# Changing a minibinder for a phage gp6-like head-tail connector protein

A cysteine, the only one in the target sequence, marks one end of a largely helical site where hydrophobic side chains lie among charged ones. The target is a phage gp6-like head-tail connector protein from Bacillota, and its partner is an 89-residue minibinder.

Target sequence: MITIEDIKDYLGIDYEDLAIITRLKHLKRVADLYLEGALGIDYPKEDERVKEIALIIIEDLYDNHSLNDKVSGNVRRLINDFSLQIKCEMKRKKV

Starting binder: MSMEEMLKRLREDPYFRPVGEKGIEVAEMLERGTPSEEVERALDEMFRLILKALKAAGPEGRRLFRYAMMVYIRLGAMLTRKMLAEEAQ

Every structure and effect on binding described here is a computed prediction, not a measurement. Each mutant is made from and compared with the reference, the best design so far, which is initially the starting binder.

## p.Phe47Tyr

Q: Phe47, in binder helix 3, rests against the target's Glu48, Arg49 and Glu52. What does adding a hydroxyl do?

A: The mutant scores below the reference. It cannot be placed reliably on the target, so its contacts are unknown, but a polar group may be costly to bury here.

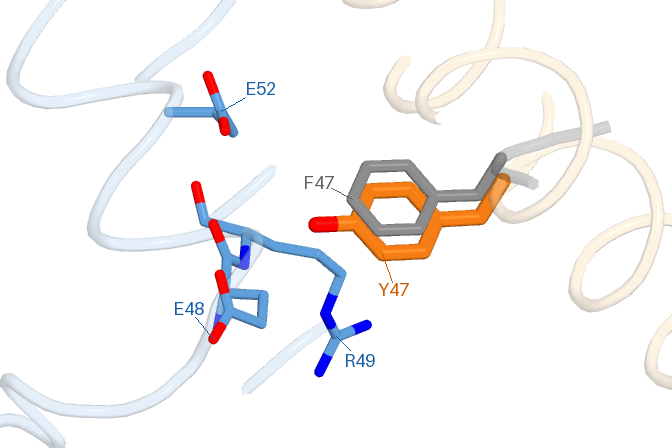
The p.Phe47Tyr change beside target Glu48, Arg49 and Glu52, with the old side chain gray, the new one orange and target residues blue. Dashes in these pictures mark polar contacts in a single prediction; some don't hold up in repeat predictions, and the text doesn't count them.

## p.Thr80Met

Q: Thr80, in binder helix 4, touches target Leu84 and Cys88. How does the longer methionine fare?

A: The predicted effect is negative. No dependable binding arrangement emerges, perhaps because the position has little room for extra length.

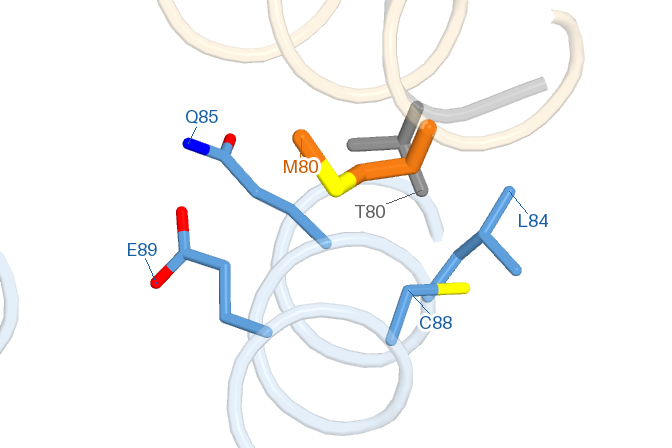
The p.Thr80Met change with target Leu84, Gln85, Cys88 and Glu89.

## p.Glu40Pro

Q: Glu40, in binder helix 3, forms a salt bridge with target Arg92. What happens with proline in its place?

A: The change is predicted to improve binding, and this mutant becomes the reference. Pro40 has no lasting target contact, while binder Arg62 gains a hydrogen bond to the backbone of target Tyr10. Proline might subtly adjust how the helices sit, but the local contacts do not explain the gain.

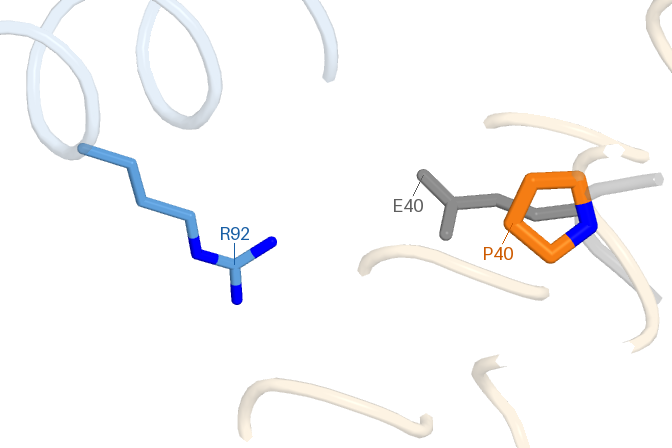
The p.Glu40Pro change with target Arg92.

## p.Tyr72Trp

Q: Tyr72, in binder helix 4, lies against target Arg49. What is the effect of a larger aromatic group?

A: The modelled interaction gets much weaker. The binder's placement becomes uncertain, so it is only an inference that tryptophan is too broad for this space.

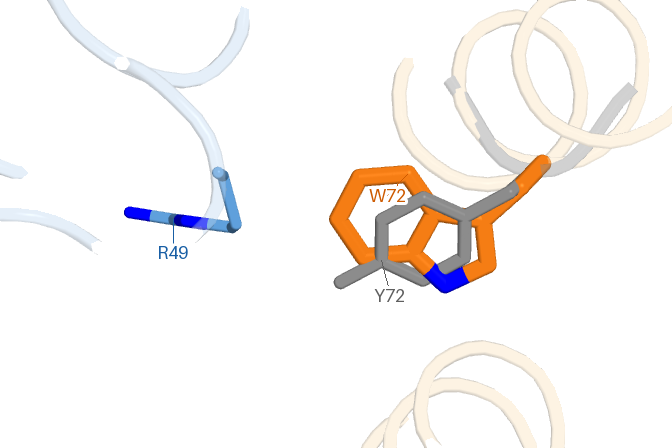
The p.Tyr72Trp change with target Arg49.

## p.Arg74Lys

Q: Arg74, in binder helix 4, makes a salt bridge with target Asp81 but also touches the like-charged target Arg77. How does lysine compare?

A: It is predicted to be about neutral, and the reference keeps arginine. Lys74 only grazes Asp81, so lost attraction and relieved repulsion may roughly cancel.

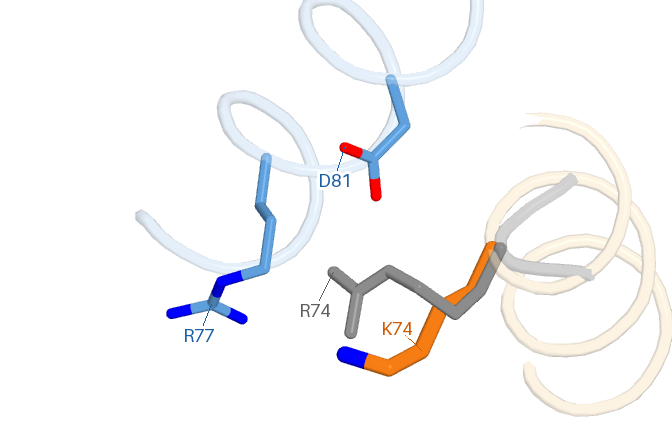
The p.Arg74Lys change with target Arg77 and Asp81.

## p.Arg62Gln

Q: Arg62, in binder helix 4, lies against target Tyr10 and Leu11, hydrogen-bonds to their backbones and forms a salt bridge with target Glu59. What does uncharged glutamine do here?

A: This mutant scores far below the reference. Gln62 keeps the Tyr10 contacts but loses Leu11 and Glu59, suggesting that charge and reach both matter.

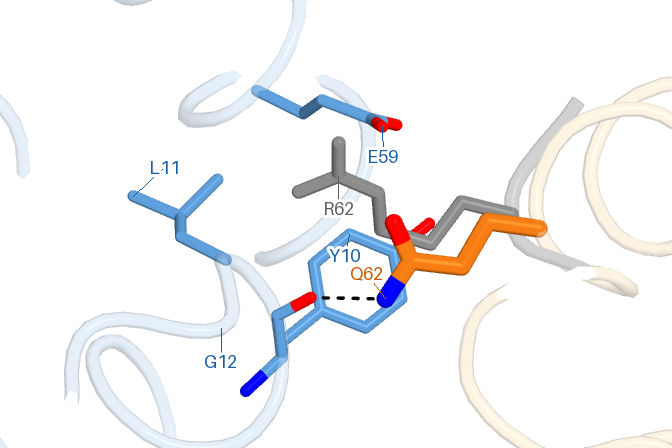
The p.Arg62Gln change with target Tyr10, Leu11, Gly12 and Glu59.

## p.Thr80Asp

Q: Binder Thr80 meets target Leu84 and Cys88. What follows from putting a negative charge there?

A: The change is predicted to be strongly deleterious. Asp80 keeps Cys88 and gains a salt bridge with target Arg92, but loses target Leu84. Elsewhere, binder Arg62 loses its hydrogen bonds to the target backbone, and binder Ile73 leaves target Ile53. The new charge pair may pull the helix out of position.

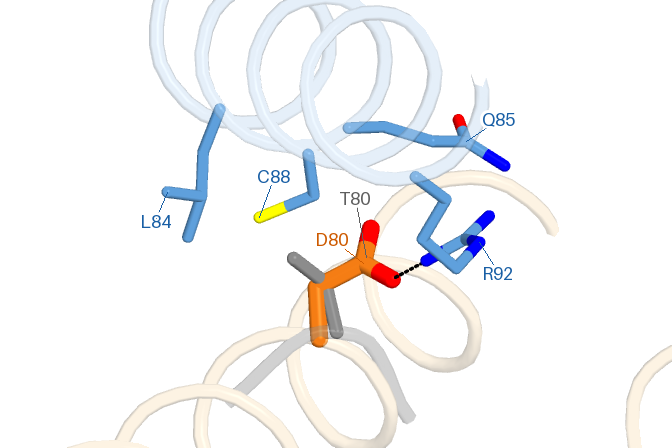
The p.Thr80Asp change with target Leu84, Gln85, Cys88 and Arg92.

## p.Arg62Val

Q: Binder Arg62 spans target Tyr10, Leu11 and Glu59. How does a short, hydrophobic valine perform?

A: Valine is predicted to impair binding severely. It merely brushes Tyr10 and Glu59, and the loss of the hydrogen bonds and salt bridge is the likely cause.

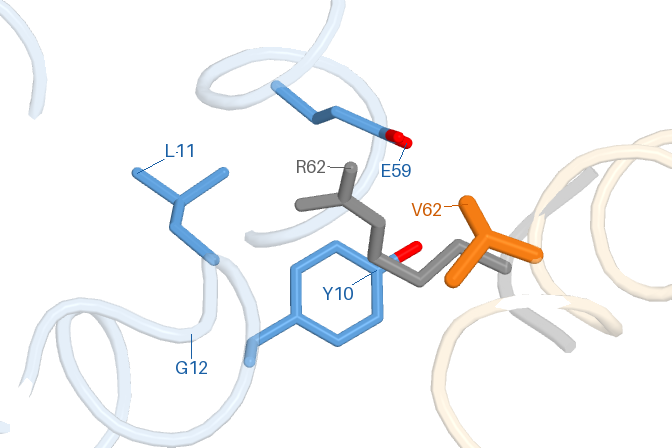
The p.Arg62Val change with target Tyr10, Leu11, Gly12 and Glu59.

## p.Ile73Arg

Q: Ile73, in binder helix 4, sits among target Ile53, Leu78, Asp81 and Phe82. What if it becomes arginine?

A: The predicted effect is strongly negative. No trustworthy complex results. Despite the nearby aspartate, this mostly hydrophobic patch probably cannot house a long, charged side chain.

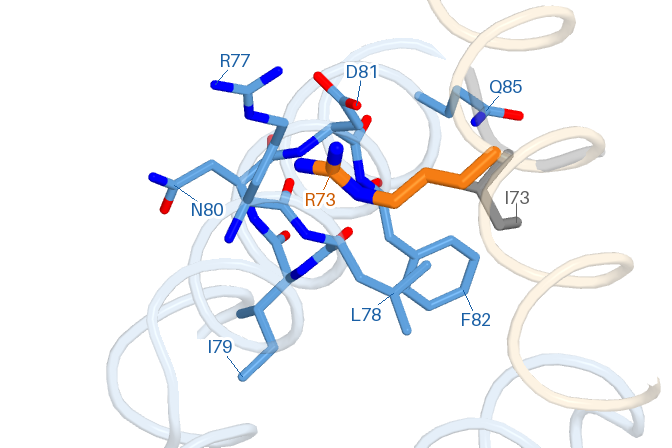
The p.Ile73Arg mutant laid onto the earlier design's pose, with target residues including Leu78, Asp81 and Phe82.

## p.Arg62Lys

Q: Binder Arg62 engages target Glu59 and the backbones of target Tyr10 and Leu11. What happens with lysine, which carries the same charge?

A: The modelled interaction gets weaker, though less so than with glutamine or valine. Lys62 retains the salt bridge and the Tyr10 contacts but loses Leu11, while binder Met83 picks up target Arg92. Charge seems to do part of the job, with arginine's branched tip needed to reach Leu11 as well.

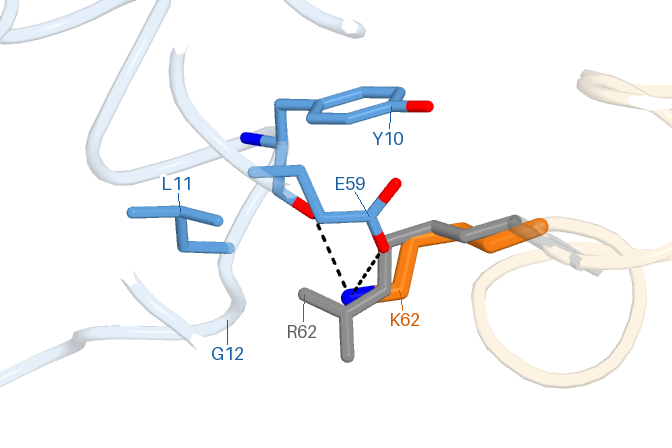
The p.Arg62Lys change with target Tyr10, Leu11, Gly12 and Glu59.

## p.Phe47Asn

Q: The ring of binder Phe47 covers parts of target Glu48, Arg49 and Glu52. How does a small, polar asparagine fare among these charged residues?

A: It scores far below the reference. The binding geometry is unresolved. Taken with the tyrosine result, this suggests that a nonpolar ring suits the carbon stretches of those charged side chains.

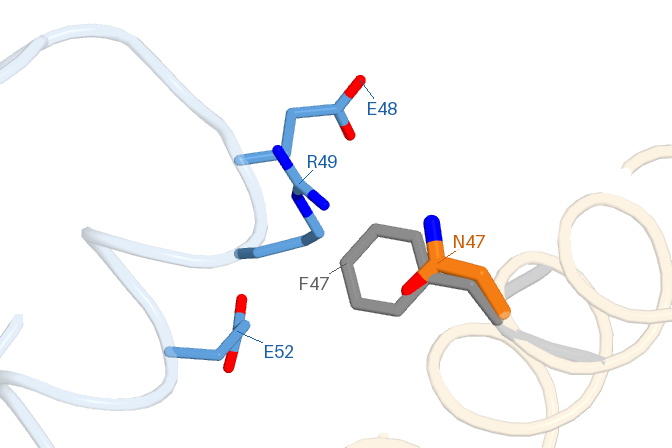
The p.Phe47Asn mutant laid onto the earlier design's pose, with target Glu48, Arg49 and Glu52.

## p.Thr80Trp

Q: What does tryptophan do in place of binder Thr80, next to target Leu84 and Cys88?

A: It is predicted to impair binding greatly. Trp80 reaches target Gln85, Cys88, Glu89 and Arg92 but gives up target Leu84. Together with methionine and aspartate, this points to a preference for a compact, uncharged residue.

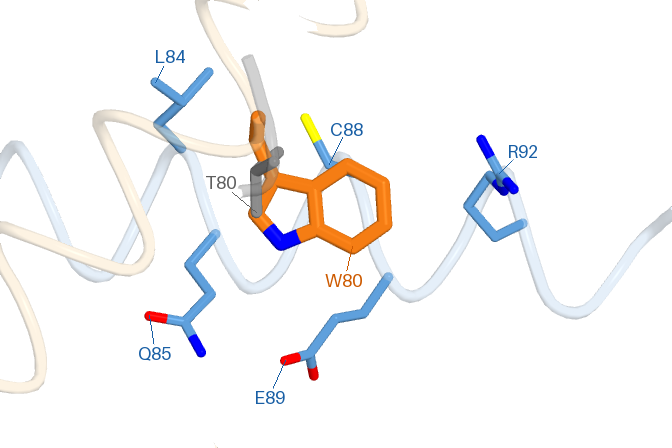
The p.Thr80Trp change with target Leu84, Gln85, Cys88, Glu89 and Arg92.

## p.Ile73Phe

Q: Binder Ile73 contacts target Ile53, Leu78, Asp81 and Phe82. How does a hydrophobic ring compare?

A: With phenylalanine, the modelled interaction gets much weaker. Phe73 adds target Arg49 and Gln85 but loses Leu78, which binder Met70 now touches. The bulk may wedge the helices apart despite the wider contact.

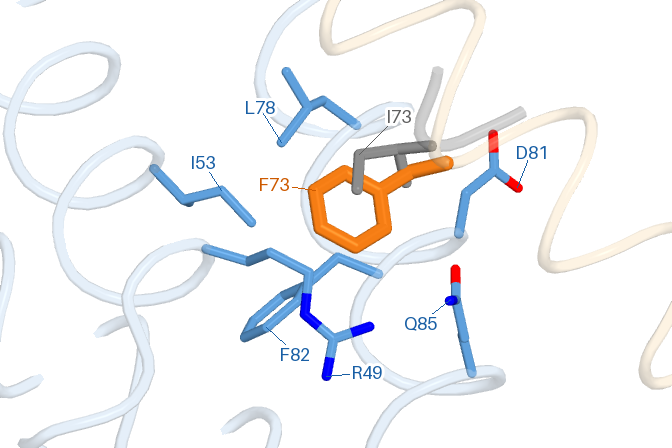
The p.Ile73Phe change with target Arg49, Ile53, Leu78, Asp81, Phe82 and Gln85.

## p.Ile73Tyr

Q: What if tyrosine takes the place of binder Ile73 among target Ile53, Leu78, Asp81 and Phe82?

A: Tyrosine is predicted to be highly deleterious. The complex is too uncertain for contacts to be read, but excess size is again a plausible reason.

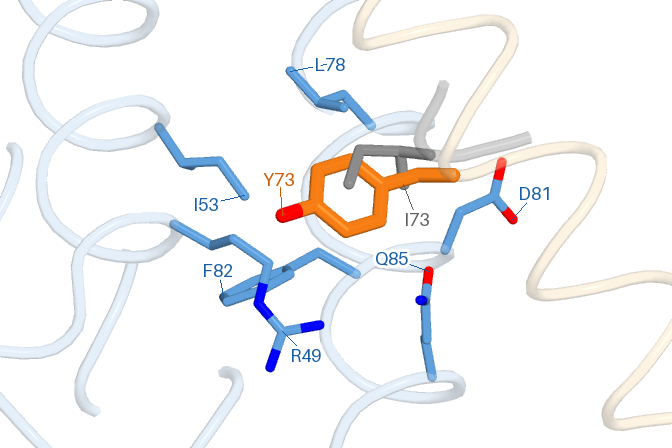
The p.Ile73Tyr change with target residues including Ile53, Leu78, Asp81 and Phe82.

## p.Ile73Thr

Q: Threonine is branched like isoleucine but smaller and more polar. How does it fare replacing binder Ile73 against target Ile53, Leu78, Asp81 and Phe82?

A: The predicted effect is positive, and the change joins p.Glu40Pro in the reference. Thr73 touches only Leu78 and Phe82, while binder Arg48 gains a salt bridge with target Glu48. A smaller residue may let the binder settle closer, which would fit the losses with all the larger ones.

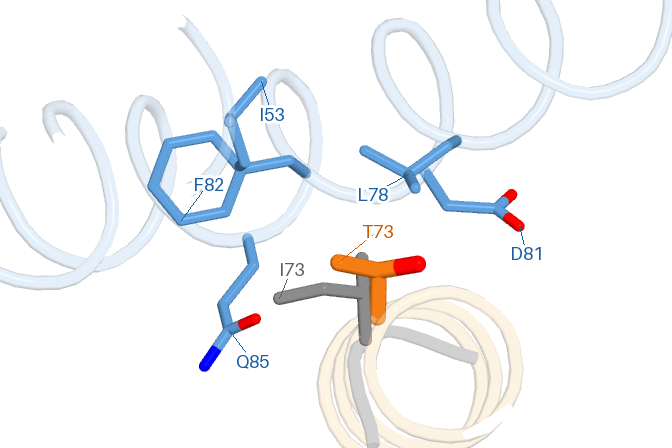
The p.Ile73Thr change with target Ile53, Leu78, Asp81, Phe82 and Gln85.

## p.Phe65His

Q: Phe65, in binder helix 4, nestles against target Tyr10, Glu52 and Ile56. What does a polar ring do there?

A: The mutant scores above the reference and replaces it. His65 keeps those neighbours and adds hydrogen bonds to Tyr10 and Glu52, and binder Met69 now touches Glu52 too. Histidine probably satisfies polar groups that phenylalanine could only cover.

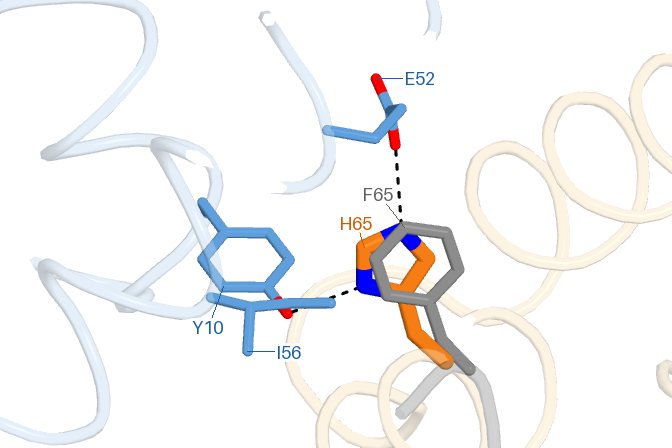
The p.Phe65His change with target Tyr10, Glu52 and Ile56.

## p.Lys82Arg

Q: Lys82, in binder helix 4, has no persistent contact with the target. What is the effect of arginine?

A: The mutant scores about level with the reference, and the change is not kept. Arg82 makes no lasting contact either, which likely explains the indifference.

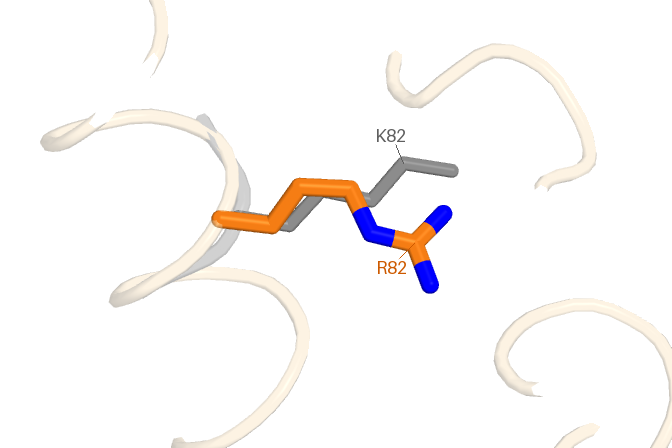
The p.Lys82Arg change, with no target residue close enough to be drawn.

## p.Glu40Pro + p.Phe65His + p.Ile73Thr

The best design carries these three changes. It scores far above the starting binder, and its interface is predicted with confidence.

Final binder: MSMEEMLKRLREDPYFRPVGEKGIEVAEMLERGTPSEEVPRALDEMFRLILKALKAAGPEGRRLHRYAMMVYTRLGAMLTRKMLAEEAQ

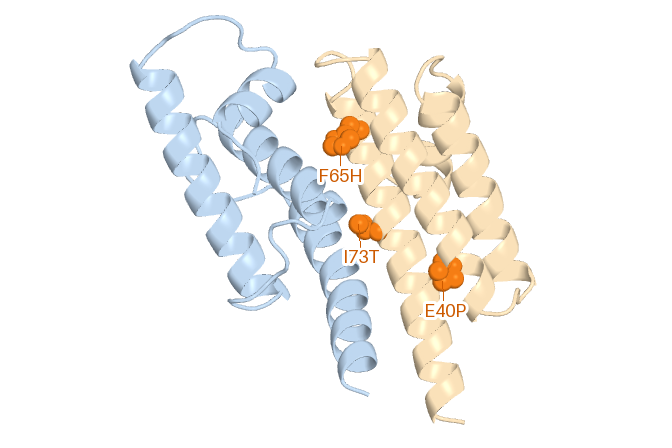
The whole final complex, with the target pale blue, the binder pale orange and side chains that differ from the start as orange spheres.

## What this target wants from a binder

The predictions favor an interface carried by binder helix 4, with support from helix 3. At binder position 62 they prefer arginine, which reaches both target Glu59 and the backbone around target Leu11. At 65 they prefer histidine, a ring that can hydrogen-bond to target Tyr10 and Glu52. Compact, uncharged threonine does best both at 73, against target Leu78 and Phe82, and at 80, against target Leu84 and Cys88.

Near target Arg49, the predictions favor keeping binder Phe47 and Tyr72. Proline is preferred to glutamate at binder position 40 despite making no lasting contact, while exchanging arginine and lysine at 74 or 82 matters little.

The binder changes predicted to be worth avoiding are extra bulk at 72, 73 or 80, a negative charge at 80, polar replacements at 47 and shorter side chains at 62. A new salt bridge or a wider contact does not by itself mean stronger predicted binding, since it may cost the fit elsewhere along the helix.